# Mutating a minibinder against a Variovorax NlpC/P60 protein

The target is an NlpC/P60 domain-containing protein from Variovorax.

Target sequence: MTTAELLNGAPQGALPVSGADIVAAARAHLGTAWRHQGRSREGIDCLGLVLLVAHELALTDFDTRDYARQAEDESMLEQCREHLVEIPRAAARPGDVPVMRFGTNRHIGIFGDYVHGGLSLIHAFSQAPRKVVEHRFSDDWLRGHGASLLAVFRFPGMAA

Starting minibinder sequence: MSKGFEKLLKELEKKGDKSTALYLENMAEAKTAQELFEKAKYFVMNAGDFSEKEQEKYIKKLKELAKKNDKKGIEKLIEELVKEILKR

Folding the sequences together gives this model.
């Protein structure tokens, strides 16, 4: 057996990660308690959910822990623009990553295919119930929180 | 937990609506009308199925019931809201 044959024995039938794979990975965390800078099923925060899902699916090995001690508007967006593909809101689909503004803070989550139609937001929210939750993503929800959608992102190299 | 909440949790699980189920479980933990009002307010604001106008209306109703210390009235309104979500 040649060295080339051994190297060609690596998994070749692996399919690219899909939006549905991302949604399924995010939903596996529903009910996980919110915890500042959390990265496990013991506790997780908004960025932690996105990073944990990405790590579980081998989409990236990137992580940072200095983001949440700063009321800093641009660092989350800058990291997303560096590592992800920005998508127009109209083209958003399940598995995409919205970044939102809540006052001076930034918030991030994962879009899903909502059980009642349209897009859902899967996110680790620090308000009650302080857990990973999924609910309809809507302008009414954003306005009720005094929030806005800043951008939508997609992991590079995904299946269609 | 009330029998109404238990029935609705089963329906939410059957439909796969884990998020609404989590909110309902959280609300079932409340021991006072005031605690339930605060949890229900967050449910109304975060469920995403209610317009801004609907949110204002329901939160007003919840607040009035909480002022009367009417925990069972709040529970009944929550059940109506969950049933509305299940119909959509």

Every complex described here is a computer model, and every binding outcome is a prediction drawn from those models.

## Trial 1: Tyr42Phe and Glu52Ala

Problem: The starting design is the template. What happens with Tyr42Phe in its helix 3 and Glu52Ala in helix 4?

Solution: The pair is expected to hurt. It removes a hydroxyl and a negative charge, but neither design docks convincingly, so contacts cannot explain the result. The template stays.

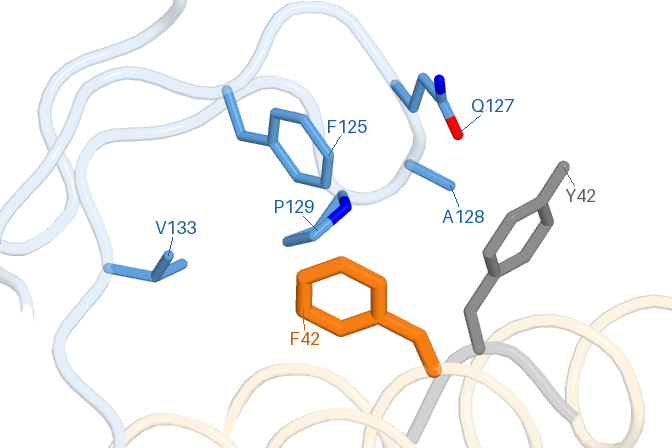
Tyr42Phe near target Phe125, Gln127 and Pro129, with the old side chain gray, the new one orange and target residues blue. Each close-up shows one of several predicted models, with close polar atoms joined by dashes; the text counts only contacts that most of the models share.

## Trial 2: Leu22Thr

Problem: How does Leu22Thr, in the binder's helix 2, fare?

Solution: The calculation disfavors it, and it is dropped. Threonine is smaller, more polar and less suited to a helix than leucine, but with both placements uncertain, the cause remains open.

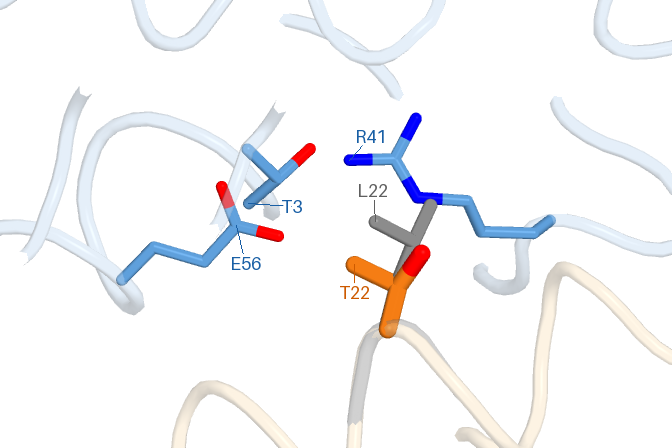
Leu22Thr with target Thr3, Arg41 and Glu56, the old binder overlaid on the new pose.

## Trial 3: Met45Tyr and Arg88Lys

Problem: What follows from Met45Tyr in helix 3 together with Arg88Lys at the binder's C-terminus?

Solution: The calculation is essentially indifferent. Adding an aromatic ring and exchanging positive side chains still leaves the binder without a reliable position on the target. Neither mutation is kept.

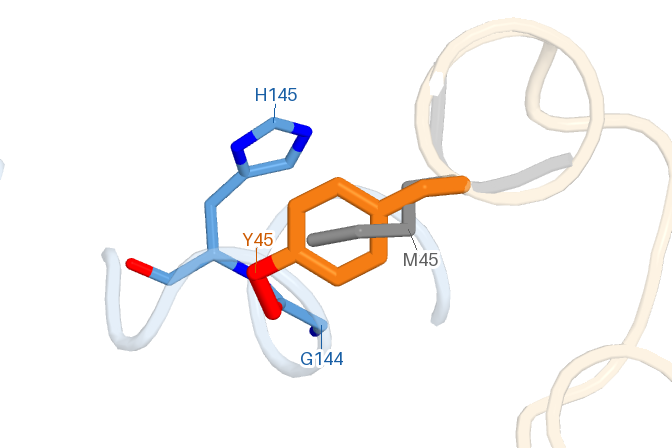
Met45Tyr beside target Gly144 and His145.

## Trial 4: Ser19Asn and Asn26Ser

Problem: What is the effect of Ser19Asn and Asn26Ser, both in helix 2?

Solution: The calculation strongly favors them, and this design becomes the template. A well-defined complex now appears. Binder Asn19 lies against target Glu134 and hydrogen-bonds to its backbone, while binder Ser26 rests on target Pro129. The longer amide may reach a strand that serine cannot, and the small serine may fit better beside the proline, but the credit belongs to the pair.

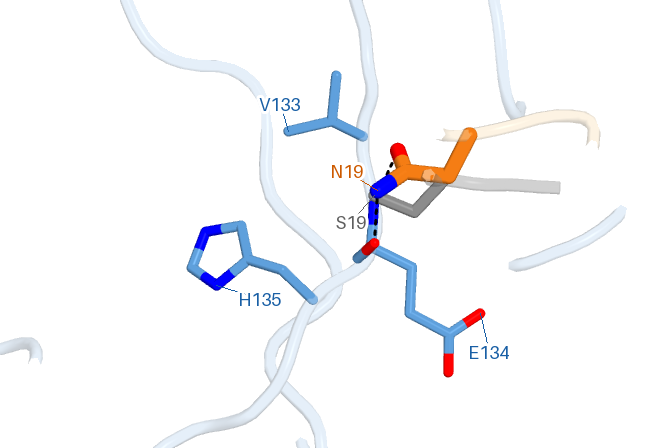
Ser19Asn with target Val133, Glu134 and His135.

## Trial 5: Tyr23Val

Problem: What does Tyr23Val in helix 2 do to this template?

Solution: It is expected to hurt and is discarded. Binder Tyr23 covers target Pro129 and Val133, whereas valine makes no lasting contact. The binder shifts, bringing its Tyr42 against those residues and target Phe125. Meanwhile, binder Lys18 and Leu22 lose touch with target Leu30 and Gly31, and Asn19 loses its hydrogen bond. The large ring probably helps hold helix 2 in place.

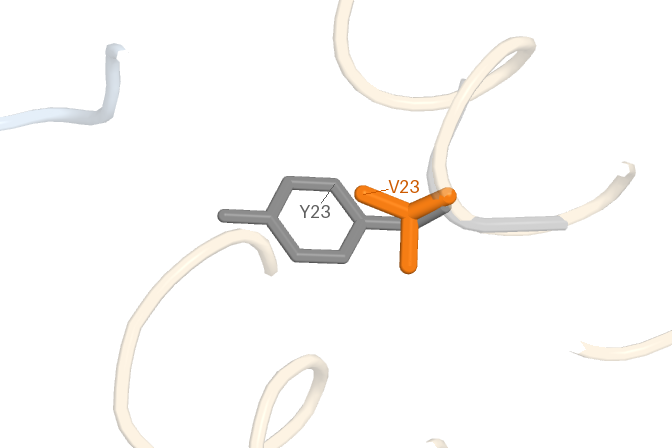
Tyr23Val, with the old binder overlaid on the new pose and no target residue near enough to draw.

## Trial 6: Lys18Tyr and Glu52Lys

Problem: How do Lys18Tyr in helix 2 and Glu52Lys in helix 4 fare together?

Solution: They are expected to hurt badly, so the template stands. Binder Lys18 normally touches target Leu30 and hydrogen-bonds to its backbone. Binder Glu52 forms a salt bridge with target Arg143, although it also sits near the like-charged Asp140. The variant no longer docks reliably. Reversing the charge beside Arg143 is a plausible cause, but so is replacing the flexible lysine with a ring.

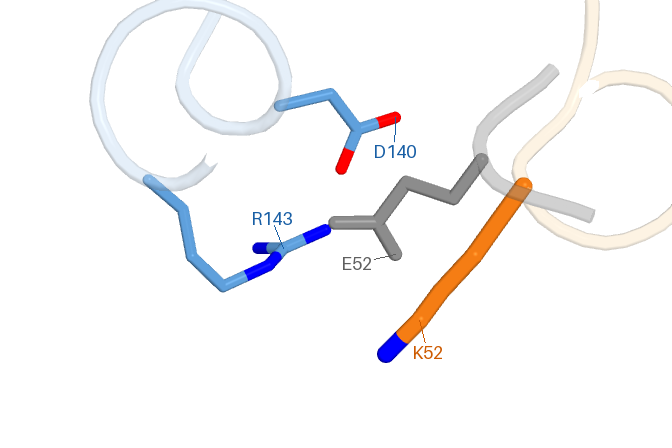
Glu52Lys with target Asp140 and Arg143.

## Trial 7: Ser26Ile and Lys39Trp

Problem: What results from Ser26Ile in helix 2 plus Lys39Trp in helix 3?

Solution: The pair is heavily disfavored by the calculation and is not kept. In the template, binder Ser26 and Lys39 meet target Pro129 and Ala128, neighbors in one loop. With both side chains enlarged, the model finds no dependable placement. Crowding of that loop seems likely, though either mutation could be responsible.

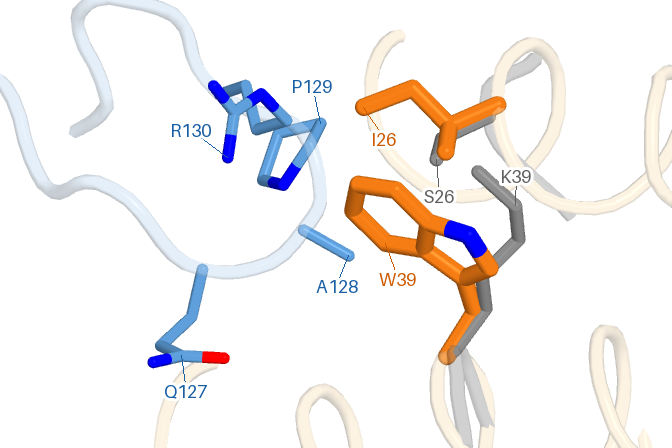
Ser26Ile and Lys39Trp near target Gln127, Ala128, Pro129 and Arg130, the variant overlaid on the earlier design's pose.

## Trial 8: Lys39Arg and Asn46Asp

Problem: What comes of Lys39Arg and Asn46Asp, both in helix 3?

Solution: These mutations are expected to help, and both enter the template. Binder Arg39 touches target Ala128, as lysine does. Binder Asp46, like asparagine, lies against target His135 and hydrogen-bonds to Trp141 and His145. A carboxylate may accept those bonds more strongly than an amide, but the unchanged contacts do not reveal which mutation matters.

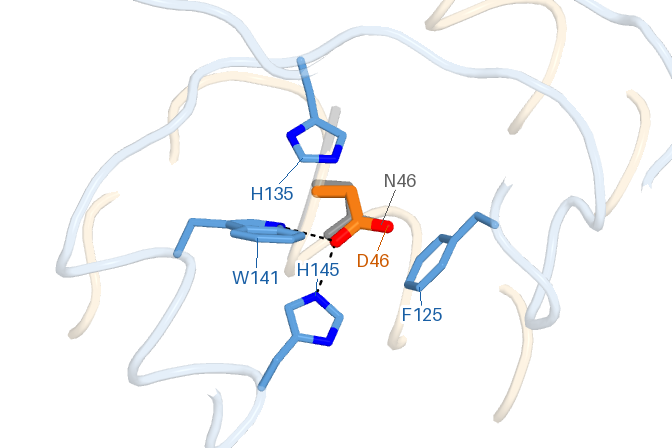
Asn46Asp among target Phe125, His135, Trp141 and His145.

## Trial 9: Tyr42Met

Problem: How does the calculation treat Tyr42Met in helix 3?

Solution: It is expected to make little difference, and tyrosine stays. Binder Tyr42 hydrogen-bonds to target Gln127 and leans on Gln127, Ala128 and His145. Methionine gives up the hydrogen bond and the Ala128 contact, but keeps the others and reaches target Phe125. Its nonpolar contact apparently makes up for the loss.

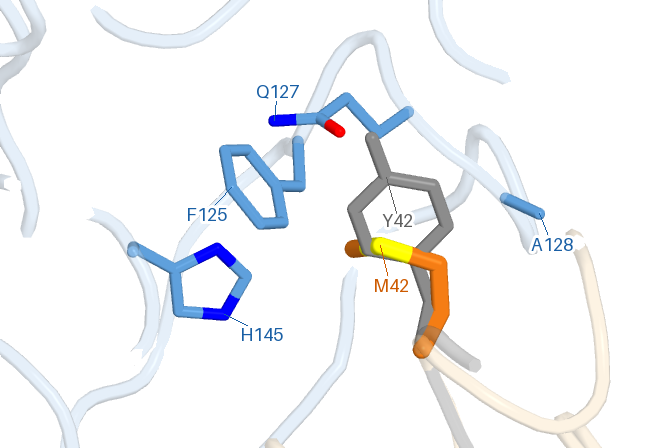
Tyr42Met with target Phe125, Gln127, Ala128 and His145.

## Trial 10: Leu22Gln and Asp46Asn

Problem: What happens when Leu22Gln in helix 2 accompanies Asp46Asn in helix 3?

Solution: The calculation strongly disfavors the combination, and it is dropped. Binder Leu22 sits against target Gly31, and binder Asp46 bonds to target Trp141 and His145, but the variant has no trustworthy docking position. Because Asn46 makes the same bonds in an earlier template, suspicion falls on the polar Gln22, which may cover the glycine poorly. This trial alone cannot confirm that.

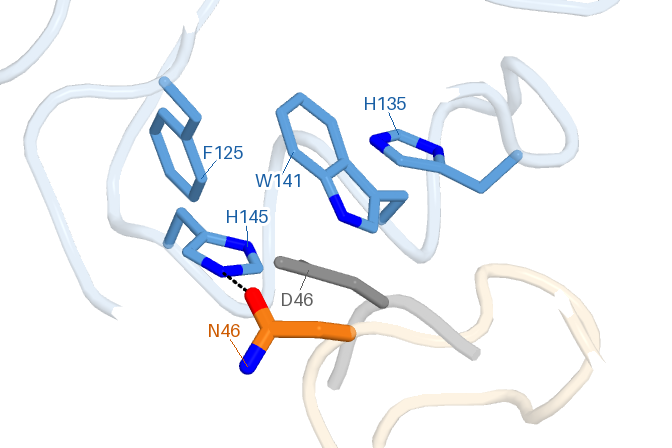
Asp46Asn among target Phe125, His135, Trp141 and His145.

## Trial 11: Tyr42Gln

Problem: What is the effect of Tyr42Gln in helix 3?

Solution: Glutamine is expected to hurt, so the template is unchanged. It preserves the contact and hydrogen bond with target Gln127 but loses Ala128 and His145, and binder Arg39 also leaves Ala128. Since methionine holds its own without the hydrogen bond, nonpolar bulk seems to matter more at this position.

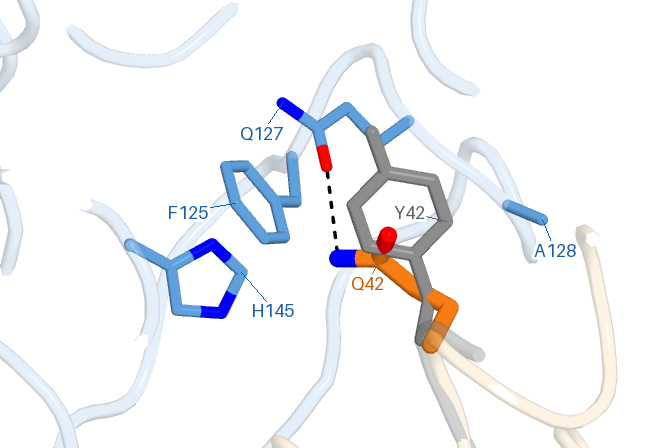
Tyr42Gln with target Phe125, Gln127, Ala128 and His145.

## Trial 12: Phe50Tyr

Problem: What does Phe50Tyr do in the binder loop between helices 3 and 4?

Solution: It is expected to help greatly and joins the template. Phenylalanine has no persistent target contact, and tyrosine only grazes target Asp140. The larger changes occur nearby: binder Asp49 settles against target Arg136, while binder Glu52 gains contact with target Arg143 and uses its own backbone to hydrogen-bond to Asp140. Binder Met45 loses contact with target Gly144. The added hydroxyl may act indirectly by repositioning the loop, as its own contact hardly explains the gain.

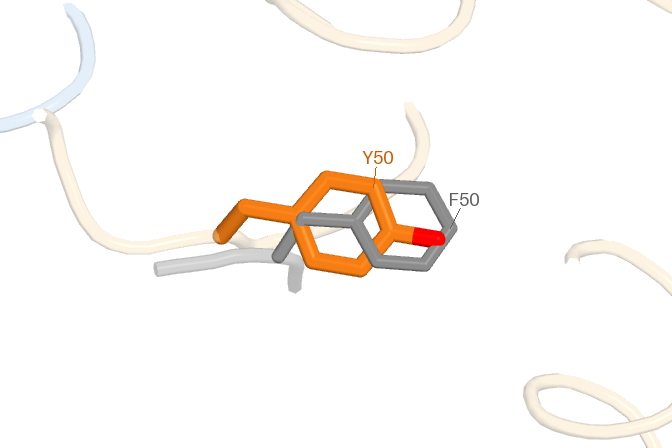
Phe50Tyr, with no target residue near enough to draw.

## Trial 13: Arg39Leu

Problem: How does Arg39Leu in helix 3 compare with the template?

Solution: The calculation disfavors leucine, and arginine remains. Binder Arg39 rests against target Ala128, which the shorter, branched leucine only brushes. Lysine also makes this contact, so reach may matter here, though a role for positive charge cannot be excluded.

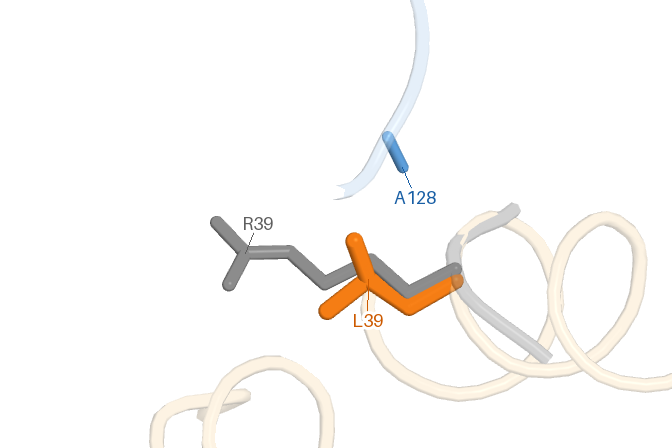
Arg39Leu beside target Ala128.

## Trial 14: Tyr23Ile and Arg88Asn

Problem: What follows from Tyr23Ile in helix 2 and Arg88Asn at the C-terminus?

Solution: Together they are expected to hurt severely, and neither is kept. Binder Tyr23 spans target Pro129 and Val133, while binder Arg88 only skims target His116. The variant loses any credible placement. Given the valine result, losing the ring is the likelier cause, but Asn88 is not tested alone.

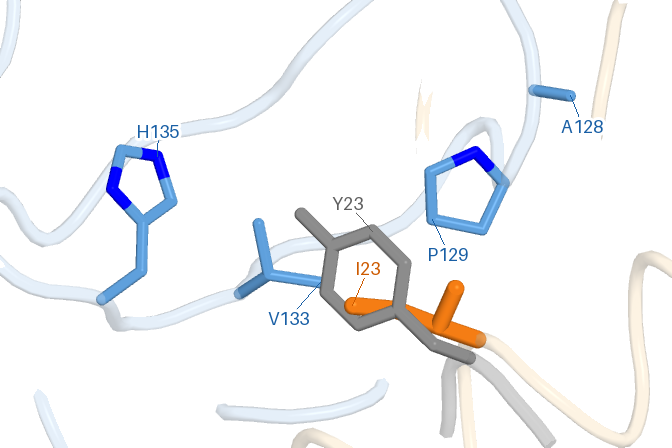
Tyr23Ile with target Ala128, Pro129, Val133 and His135.

## Trial 15: Tyr23Phe and Arg88Gln

Problem: What about Tyr23Phe in helix 2 with Arg88Gln at the C-terminus?

Solution: This pair is strongly disfavored by the calculation, and the template stays. Binder Phe23 still covers target Pro129 and Val133, Gln88 hydrogen-bonds to target His116, and Met45 regains target Gly144. However, binder Tyr42 loses target Ala128, Asp49 no longer lies against target Arg136, and Gln55 loses its hydrogen bond to the backbone of target Asp140. The local contacts do not explain these wider losses. A ring alone may be insufficient at position 23, or the terminal mutation may be costly.

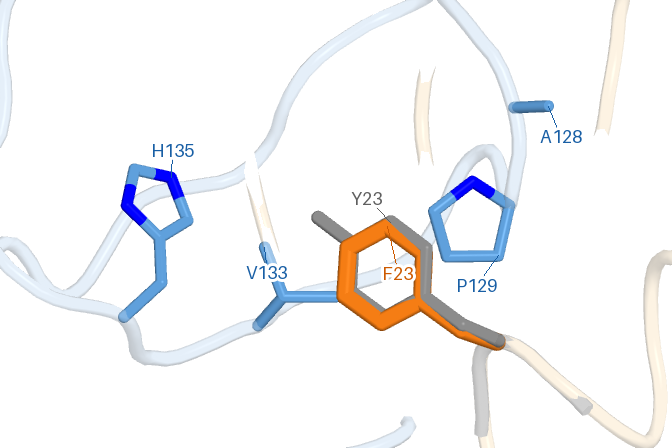
Tyr23Phe with target Ala128, Pro129, Val133 and His135.

## The final design

The best design is the template from trial 12, carrying Ser19Asn, Asn26Ser, Lys39Arg, Asn46Asp and Phe50Tyr. The calculation strongly favors it over the start and models its interface with confidence.

Final sequence: MSKGFEKLLKELEKKGDKNTALYLESMAEAKTAQELFERAKYFVMDAGDYSEKEQEKYIKKLKELAKKNDKKGIEKLIEELVKEILKR

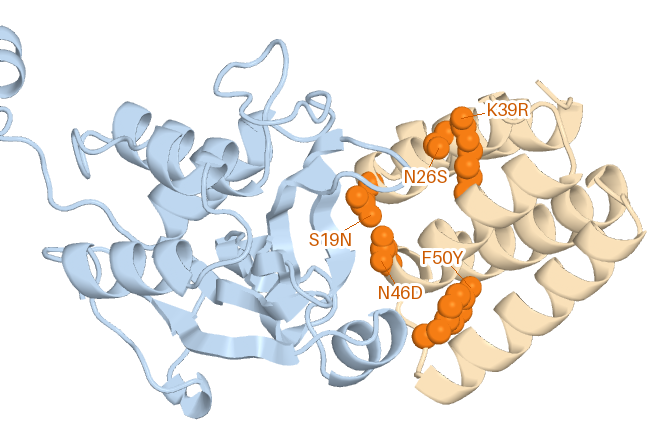
The final complex, with the target pale blue, the binder pale orange and side chains that differ from the start as orange spheres.

## What this target wants from a binder

On binder helix 2, the predictions favor tyrosine at position 23 over target Pro129 and Val133, and leucine at 22 against target Gly31. Lys18 and Asn19 supply hydrogen bonds to the backbone of target Leu30 and Glu134, while a small serine at 26 fits beside Pro129.

On helix 3, they favor a long, positive side chain at 39 reaching target Ala128, and tyrosine or methionine at 42 covering target Gln127 and His145. Position 46 appears to need a hydrogen-bond acceptor for target Trp141 and His145, with aspartate in the best design.

Beyond that helix, the favored design pairs binder Asp49 and Glu52 with target Arg136 and Arg143 in salt bridges. Binder Gln55 bonds to the backbone of target Asp140, and Tyr50 seems to support this region indirectly.

The predictions argue against valine at binder position 23, threonine at 22, leucine at 39 and glutamine at 42. With less certainty, because the mutations come in pairs, they also discourage other replacements of Tyr23, added bulk facing target Ala128 and Pro129, and a positive charge facing target Arg143.